# A nanobody against a DinB-like protein

The starting design was a 118-residue nanobody set against a DinB-like domain-containing protein from Sphingobacteriaceae. Every structure and binding effect described here was computed, not measured.

Target: MKTVGDVIHTEIETVVNGYPWYGSSVREILSQVDVRVVSERVGNAHSIKEILLHMTAWTEEVTARLRGNVASDPERGDWPDPSGYSWPDLTGLFQEAHSELKQAIAELREDQWDTFVSYEEDENPLITFRQTLTGLGQHHTYHLGQIAILNKQLSKTERL

Starting nanobody: QVQLVESGGGLVQAGGSLRLSCVVSGSVDSVLKYGWYRQAPGKQRELVAAILAPFGPAYVDSVKGRFTISKDNAKKTVYLQMNSLKPEDTADYFCNLFWSGGEKGSVWGQGTQVTVSS

Modelled complex:
């Protein structure tokens, strides 16, 4: 299938749940996370819990932008506090956010992918819905690398 | 209050380079856009480049490959590196921040003039 919507769906789904050619998907890495270390920080860096909830928050905000909302901070905040959530709660929230994103992708017509994201006071915005989805996939991969290395560093379980 | 002060403009020959700086004073949480705009004589102000949260930089087609926007959080400064300048780049250049955390707002600097001679 060759529509822009199909390409975008396939790309983000591969990053999150599939078999990306560059390595492991989000789902695969999250399944390997040692729950004992998810709240630990290295210096001033964010914890694994904080990073996952951050990824969730921006997935939700991107979904809102695709549905025509003016760009804002995520309703949860940029770096929401994960206190009070278990690790399964957080992985569940991410999967729910990703499911809603896929629904928003499916709702878009082919001619909507070149629509610019709306920003206040920006009469000529720079970034389209298509570019926003590319960026979200990159954002996931960027933060997934952080989660993977933190998990290895903090768990002190066997290394391979 | 948040204030922006631009600097680095001037007169340059076509093909030359300039680096604009925008120093941010005050505190702003959760900036969604760090933007550079320009306004040529007799024209409407247009967005040139932006850093768009949570993603990186974006550019209008006319400056892609020639201009680079960046920021230095420690210095609270946003930069626009302008290379391979053309007479068409002659304009007043303005820095803008847009945020929506807390009370939504935006702020503009007073601008810095760039003149590119042929």

Numbering runs sequentially along each chain, without an antibody scheme. The nanobody's CDR2 lay against the target's helices, with A53 and P54 on W58 and F55 on T132 and G135. CDR1 and CDR3 met the target's loops around S72 and E120, where binder K33 formed a salt bridge with target D122. Framework residues L47 and V60 covered target L126.

## CDR3 and the acidic loops

The first step was Y59->K + F98->H + S100->V. Y59 had grazed target L126, F98 had rested on E120, and S100 had lain against S72 while hydrogen bonding to the backbone of D73. Predicted binding decreased, and the variant could not be placed reliably. Valine has no hydroxyl, so a lost hydrogen bond may have contributed.

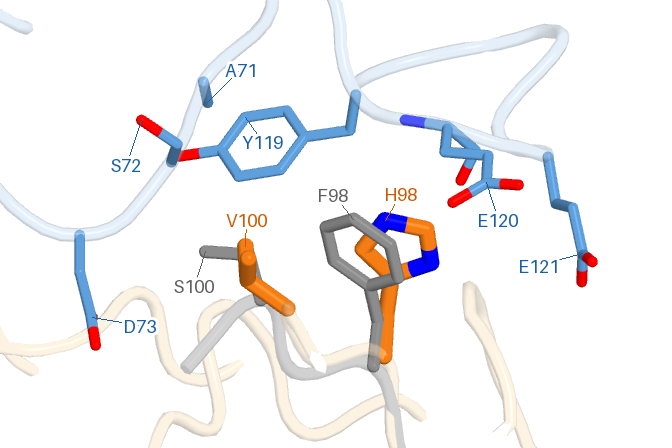
S100->V and F98->H overlaid on the earlier pose near target S72, D73 and E120, with old side chains gray, new ones orange and target residues blue. Throughout, dashed lines are the polar contacts of just the one model drawn; the text follows the consensus of the predictions, so the two can differ.

Next came A53->S + F98->R + S100->R + G101->K. Besides changing F98 and S100, it replaced the alanine on target W58 and a glycine that brushed D73. Binding dropped in the model, with no dependable pose. Positive charge might seem suited to acidic loops, but long side chains also need room.

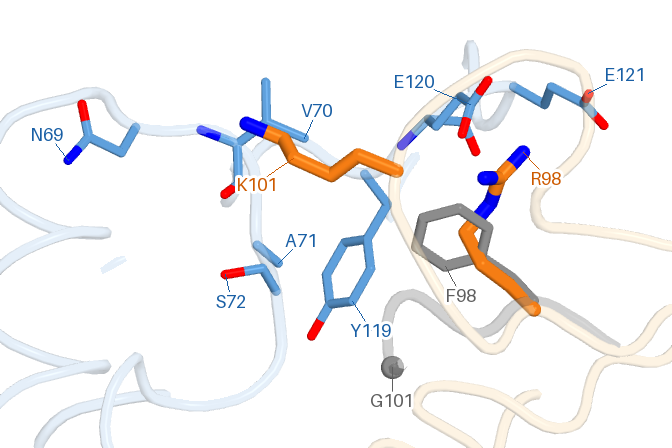
F98->R and G101->K overlaid on the earlier pose near target S72, Y119 and E120.

A53->S + S100->D + E103->T again altered the contacts with target W58, S72 and D73; E103 had no steady partner. The computed verdict was detrimental, and the pose uncertain. An aspartate beside D73 may have been repelled. The starting design remained the working design.

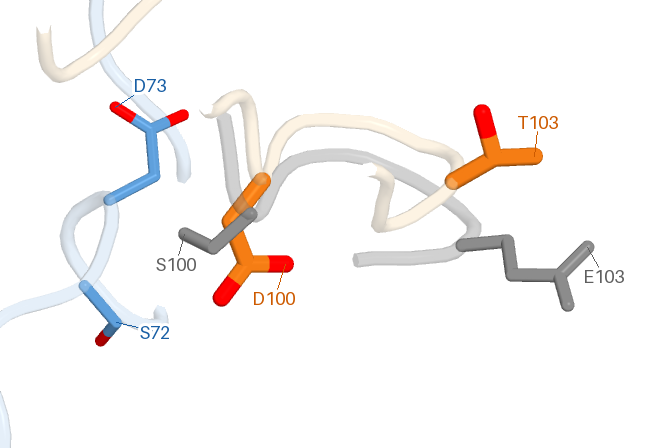
S100->D and E103->T with target S72 and D73.

## The surface around W58

A53->F + F98->H + K104->R changed the alanine on target W58 and the residues resting on E120. Against the working design, predicted binding was far stronger, and all three swaps were kept. F53 packed on W58 and H139, and its backbone hydrogen bonded to R65. H98 hydrogen bonded to Y119 and E120, while R104 only skimmed D73. Elsewhere, binder K33 reached Y119, L47 reached N124, and P54 traded H139 for V62. An aromatic ring among aromatics and a polar ring by the acidic loop plausibly both helped, though neither was tested alone.

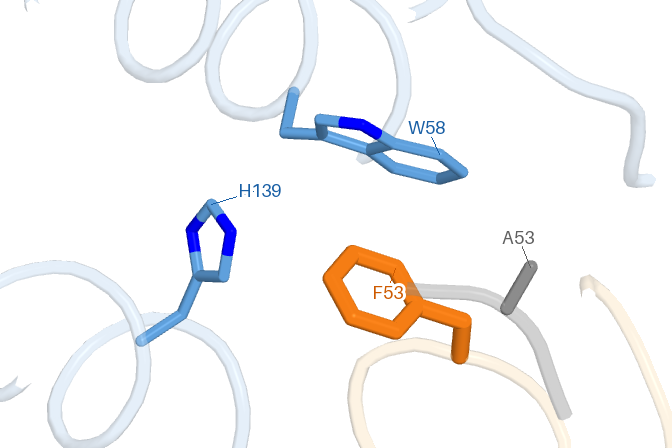
A53->F with target W58 and H139.

In L32->F + G101->A + R104->K, the leucine had packed on target W58 and S72, while G101 and R104 made little or no contact. Of the two designs, the better predicted binder was the variant, which became the working design. F32 added D73 and Y119 to leucine's contacts, and binder L52 settled on A71 and V117. A101 touched nothing steadily and K104 only brushed S72, so the broader ring was the likeliest contributor.

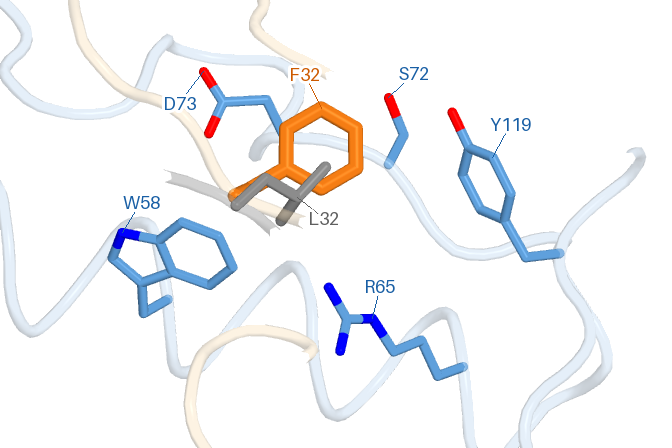
L32->F with target W58, S72, D73 and Y119.

L52->I + F53->T + A58->M + H98->I followed. L52 had covered target A71 and V117, F53 had met W58 and H139, and A58 had sat on L126 and I127. H98 had by then been hydrogen bonding to Y119 and E121. Predicted binding showed a large decrease, without a trustworthy pose. Losing both the aromatic packing and histidine's hydrogen bonds could explain it.

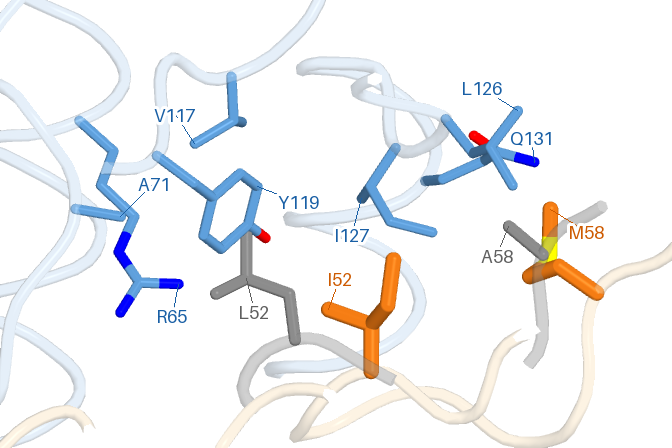
L52->I and A58->M with target A71, V117, L126 and I127.

S30->Y + K33->Y + F53->W put large aromatics in place of a serine bonded to target D78, the lysine paired with D122, and the phenylalanine on W58. Modelled binding dropped steeply, and no reliable placement emerged. Tyrosine cannot form lysine's salt bridge, and the added bulk may not have fitted.

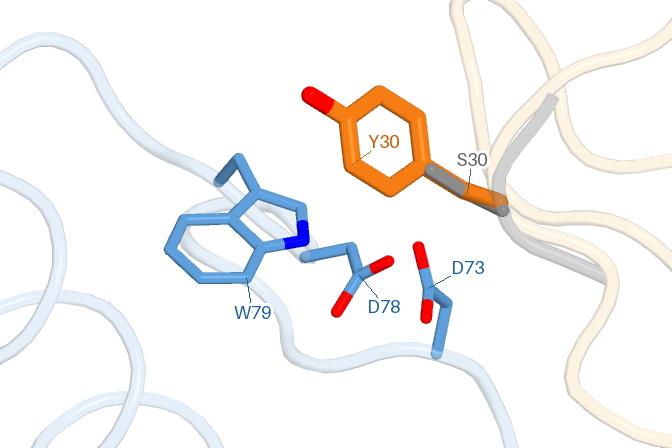
S30->Y overlaid on the earlier pose near target D73, D78 and W79.

F32->L + F53->S + H98->F + A101->G replaced the rings on target W58, the histidine bonded to Y119 and E121, and an alanine with no steady contact. The model judged it highly detrimental. The pose shifted: L32 kept only S72 and Y119, S53 merely grazed its neighbours, and F98 rested on E120 without hydrogen bonding. Binder S30 moved from D78 to D73. Smaller side chains probably left the surface around W58 poorly filled.

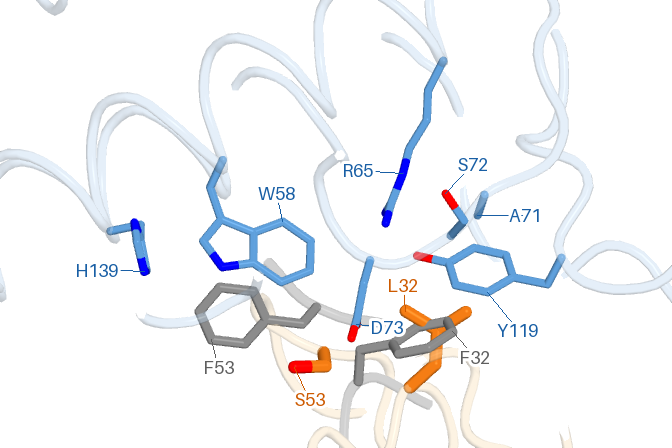
F32->L and F53->S with target W58, R65, S72 and H139.

F32->L + F53->A + H98->R changed the same rings on target W58 and the same histidine by Y119. The variant was predicted to be far weaker than the working design. L32 lost Y119, and A53 lost H139, though it kept W58 and the backbone bond to R65. R98 and binder K33 formed new salt bridges with E121, which apparently could not make up for the thinner packing.

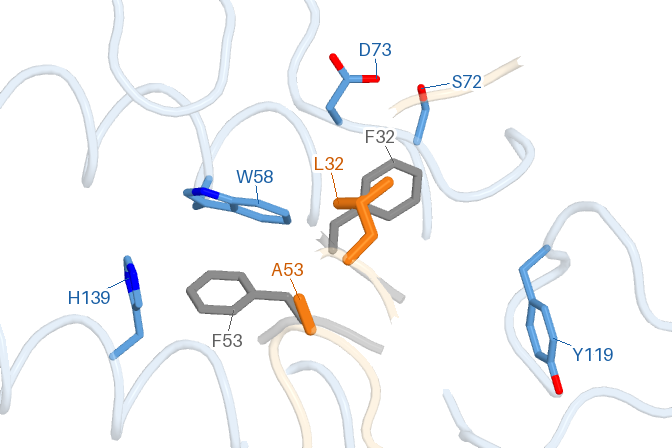
F32->L and F53->A with target W58, Y119 and H139.

## CDR2 along L126 and I127

F32->R + A50->Y + L52->V altered the ring spanning target W58 to Y119, an alanine just reaching L126 and I127, and the leucine on A71 and V117. The working design was by far the better predicted binder, and the variant's position was unresolved. Arginine may have suited that partly aromatic surface poorly, and tyrosine may have crowded the loop.

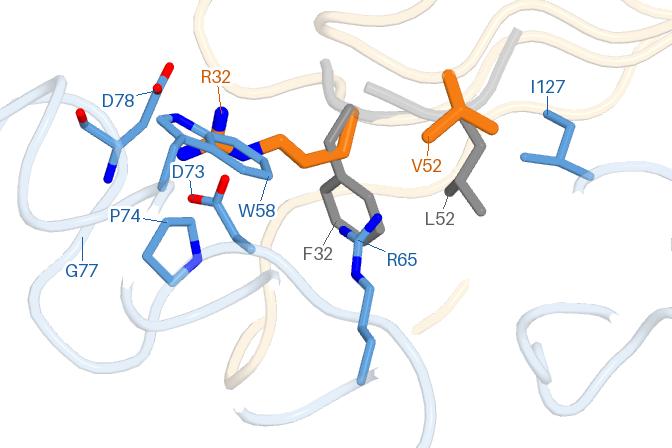
F32->R and L52->V overlaid on the earlier pose near target W58, R65, D73 and I127.

A50->M + L52->V + A58->M lengthened the alanines facing target L126 and I127 and shortened the leucine on A71 and V117. The computed change in binding was a large decrease, with no credible pose. All the swaps were hydrophobic, which suggests a problem of shape: too much bulk at the loop, or too little reach at 52.

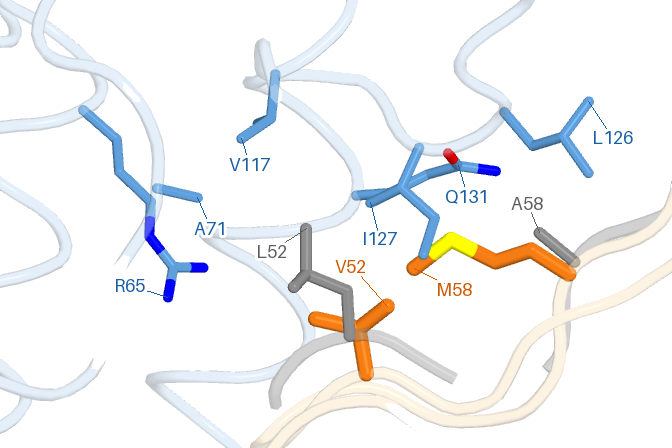
L52->V and A58->M overlaid on the earlier pose near target A71, V117, L126 and I127.

K33->M + F53->Q + P54->I + A58->M replaced the partners of target D122, W58 and L126, along with a proline nestled among W58, V62, G135 and L136. Binding fell sharply in the model, which found no convincing placement. A charge, an aromatic ring and proline's backbone constraint went together, and any of them could have mattered.

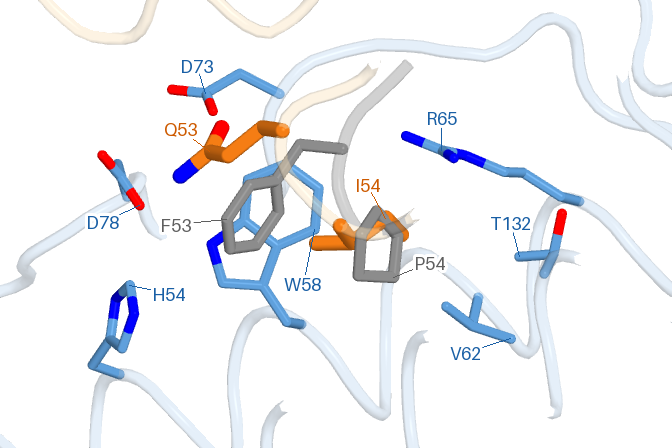
P54->I and F53->Q overlaid on the earlier pose near target W58, V62 and R65.

## The loops facing the helices

F32->L + F53->A + H98->F + G102->K changed the rings on target W58, the histidine bonded to Y119 and E121, and a glycine without a steady contact. It was predicted to be strongly detrimental, and the pose was indeterminate. As in the other steps that shrank both 32 and 53, lost packing was a plausible cause, although 98 changed each time too.

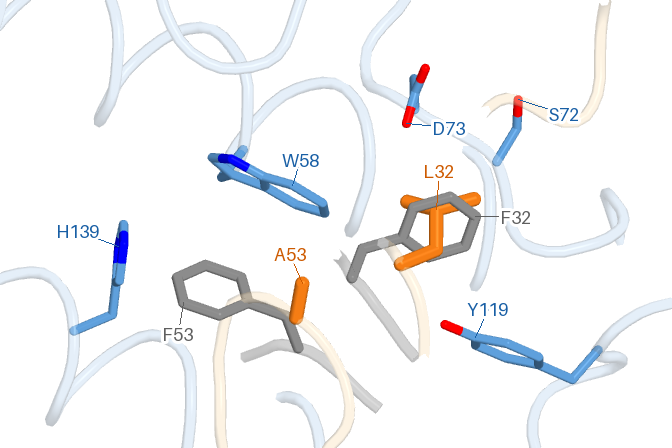
F32->L and F53->A with target W58, S72, Y119 and H139.

In V31->I + Y34->K + F55->Y + G102->K, only F55 had steadily touched the target, at I127, Q131 and G135. Compared with the working design, predicted binding was stronger, and all four swaps were carried forward. Y55 stayed on I127 and Q131 but left G135, and the other new side chains found no steady partner. The backbone of binder A101 gained a hydrogen bond to D73 as S100 lost its packing there. These contacts did not clearly explain the gain.

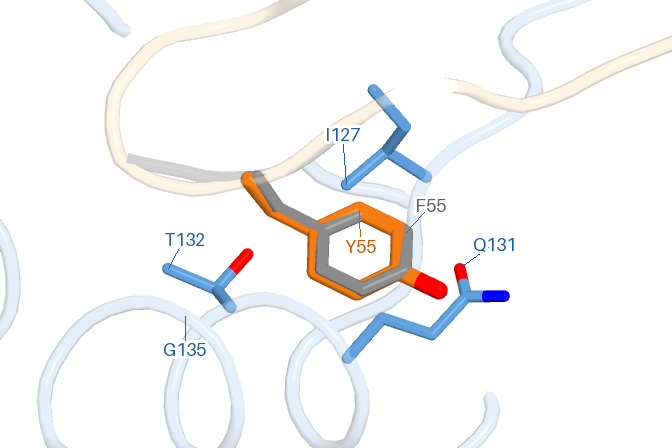
F55->Y with target I127, Q131, T132 and G135.

S30->R + F32->K + P54->E put charges in place of the serine bonded to target D78, the ring then on A71, S72 and D73, and the proline on V62, G135 and L136. The working design was much the better predicted binder, and the variant had no settled pose. Burying glutamate against nonpolar helix residues was probably costly, as may have been the loss of F32.

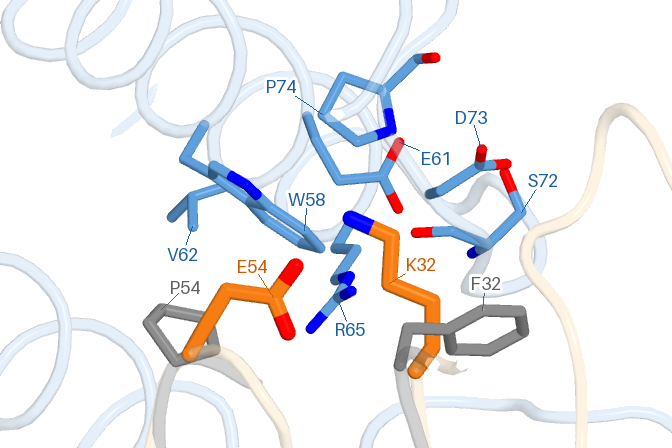
P54->E and F32->K overlaid on the earlier pose near target V62, S72 and D73.

## What the target wants

The best design was the one completed by V31->I + Y34->K + F55->Y + G102->K. It was predicted to bind far better than the start, with a confidently modelled interface.

Final nanobody: QVQLVESGGGLVQAGGSLRLSCVVSGSVDSIFKKGWYRQAPGKQRELVAAILFPYGPAYVDSVKGRFTISKDNAKKTVYLQMNSLKPEDTADYFCNLHWSAKEKGSVWGQGTQVTVSS

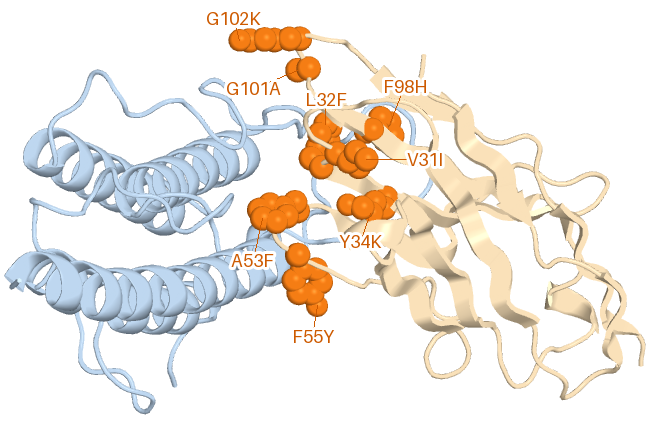
The whole final complex, with the target pale blue, the binder pale orange and side chains that differ from the start as orange spheres.

The predictions favor a hydrophobic, largely aromatic centre. On the binder, that means phenylalanine at 53 against target W58 and H139, proline at 54 against V62 and L136, and an aromatic at 55 on I127 and Q131. Phenylalanine at 32 covers target A71 to D73, leucine at 52 reaches A71 and V117, and alanines at 50 and 58 leave room for L126 and I127.

Around that centre they favor polar partners for the target's acids: binder S30 for D78, K33 and Y37 for D122, and H98 and S106 for E121.

They disfavor shrinking the rings at 32 and 53, placing charge at 32 or 54, shortening 52, enlarging 50 or 58, and giving up the lysine at 33. Because swaps always came in groups, these preferences are inferences from combinations.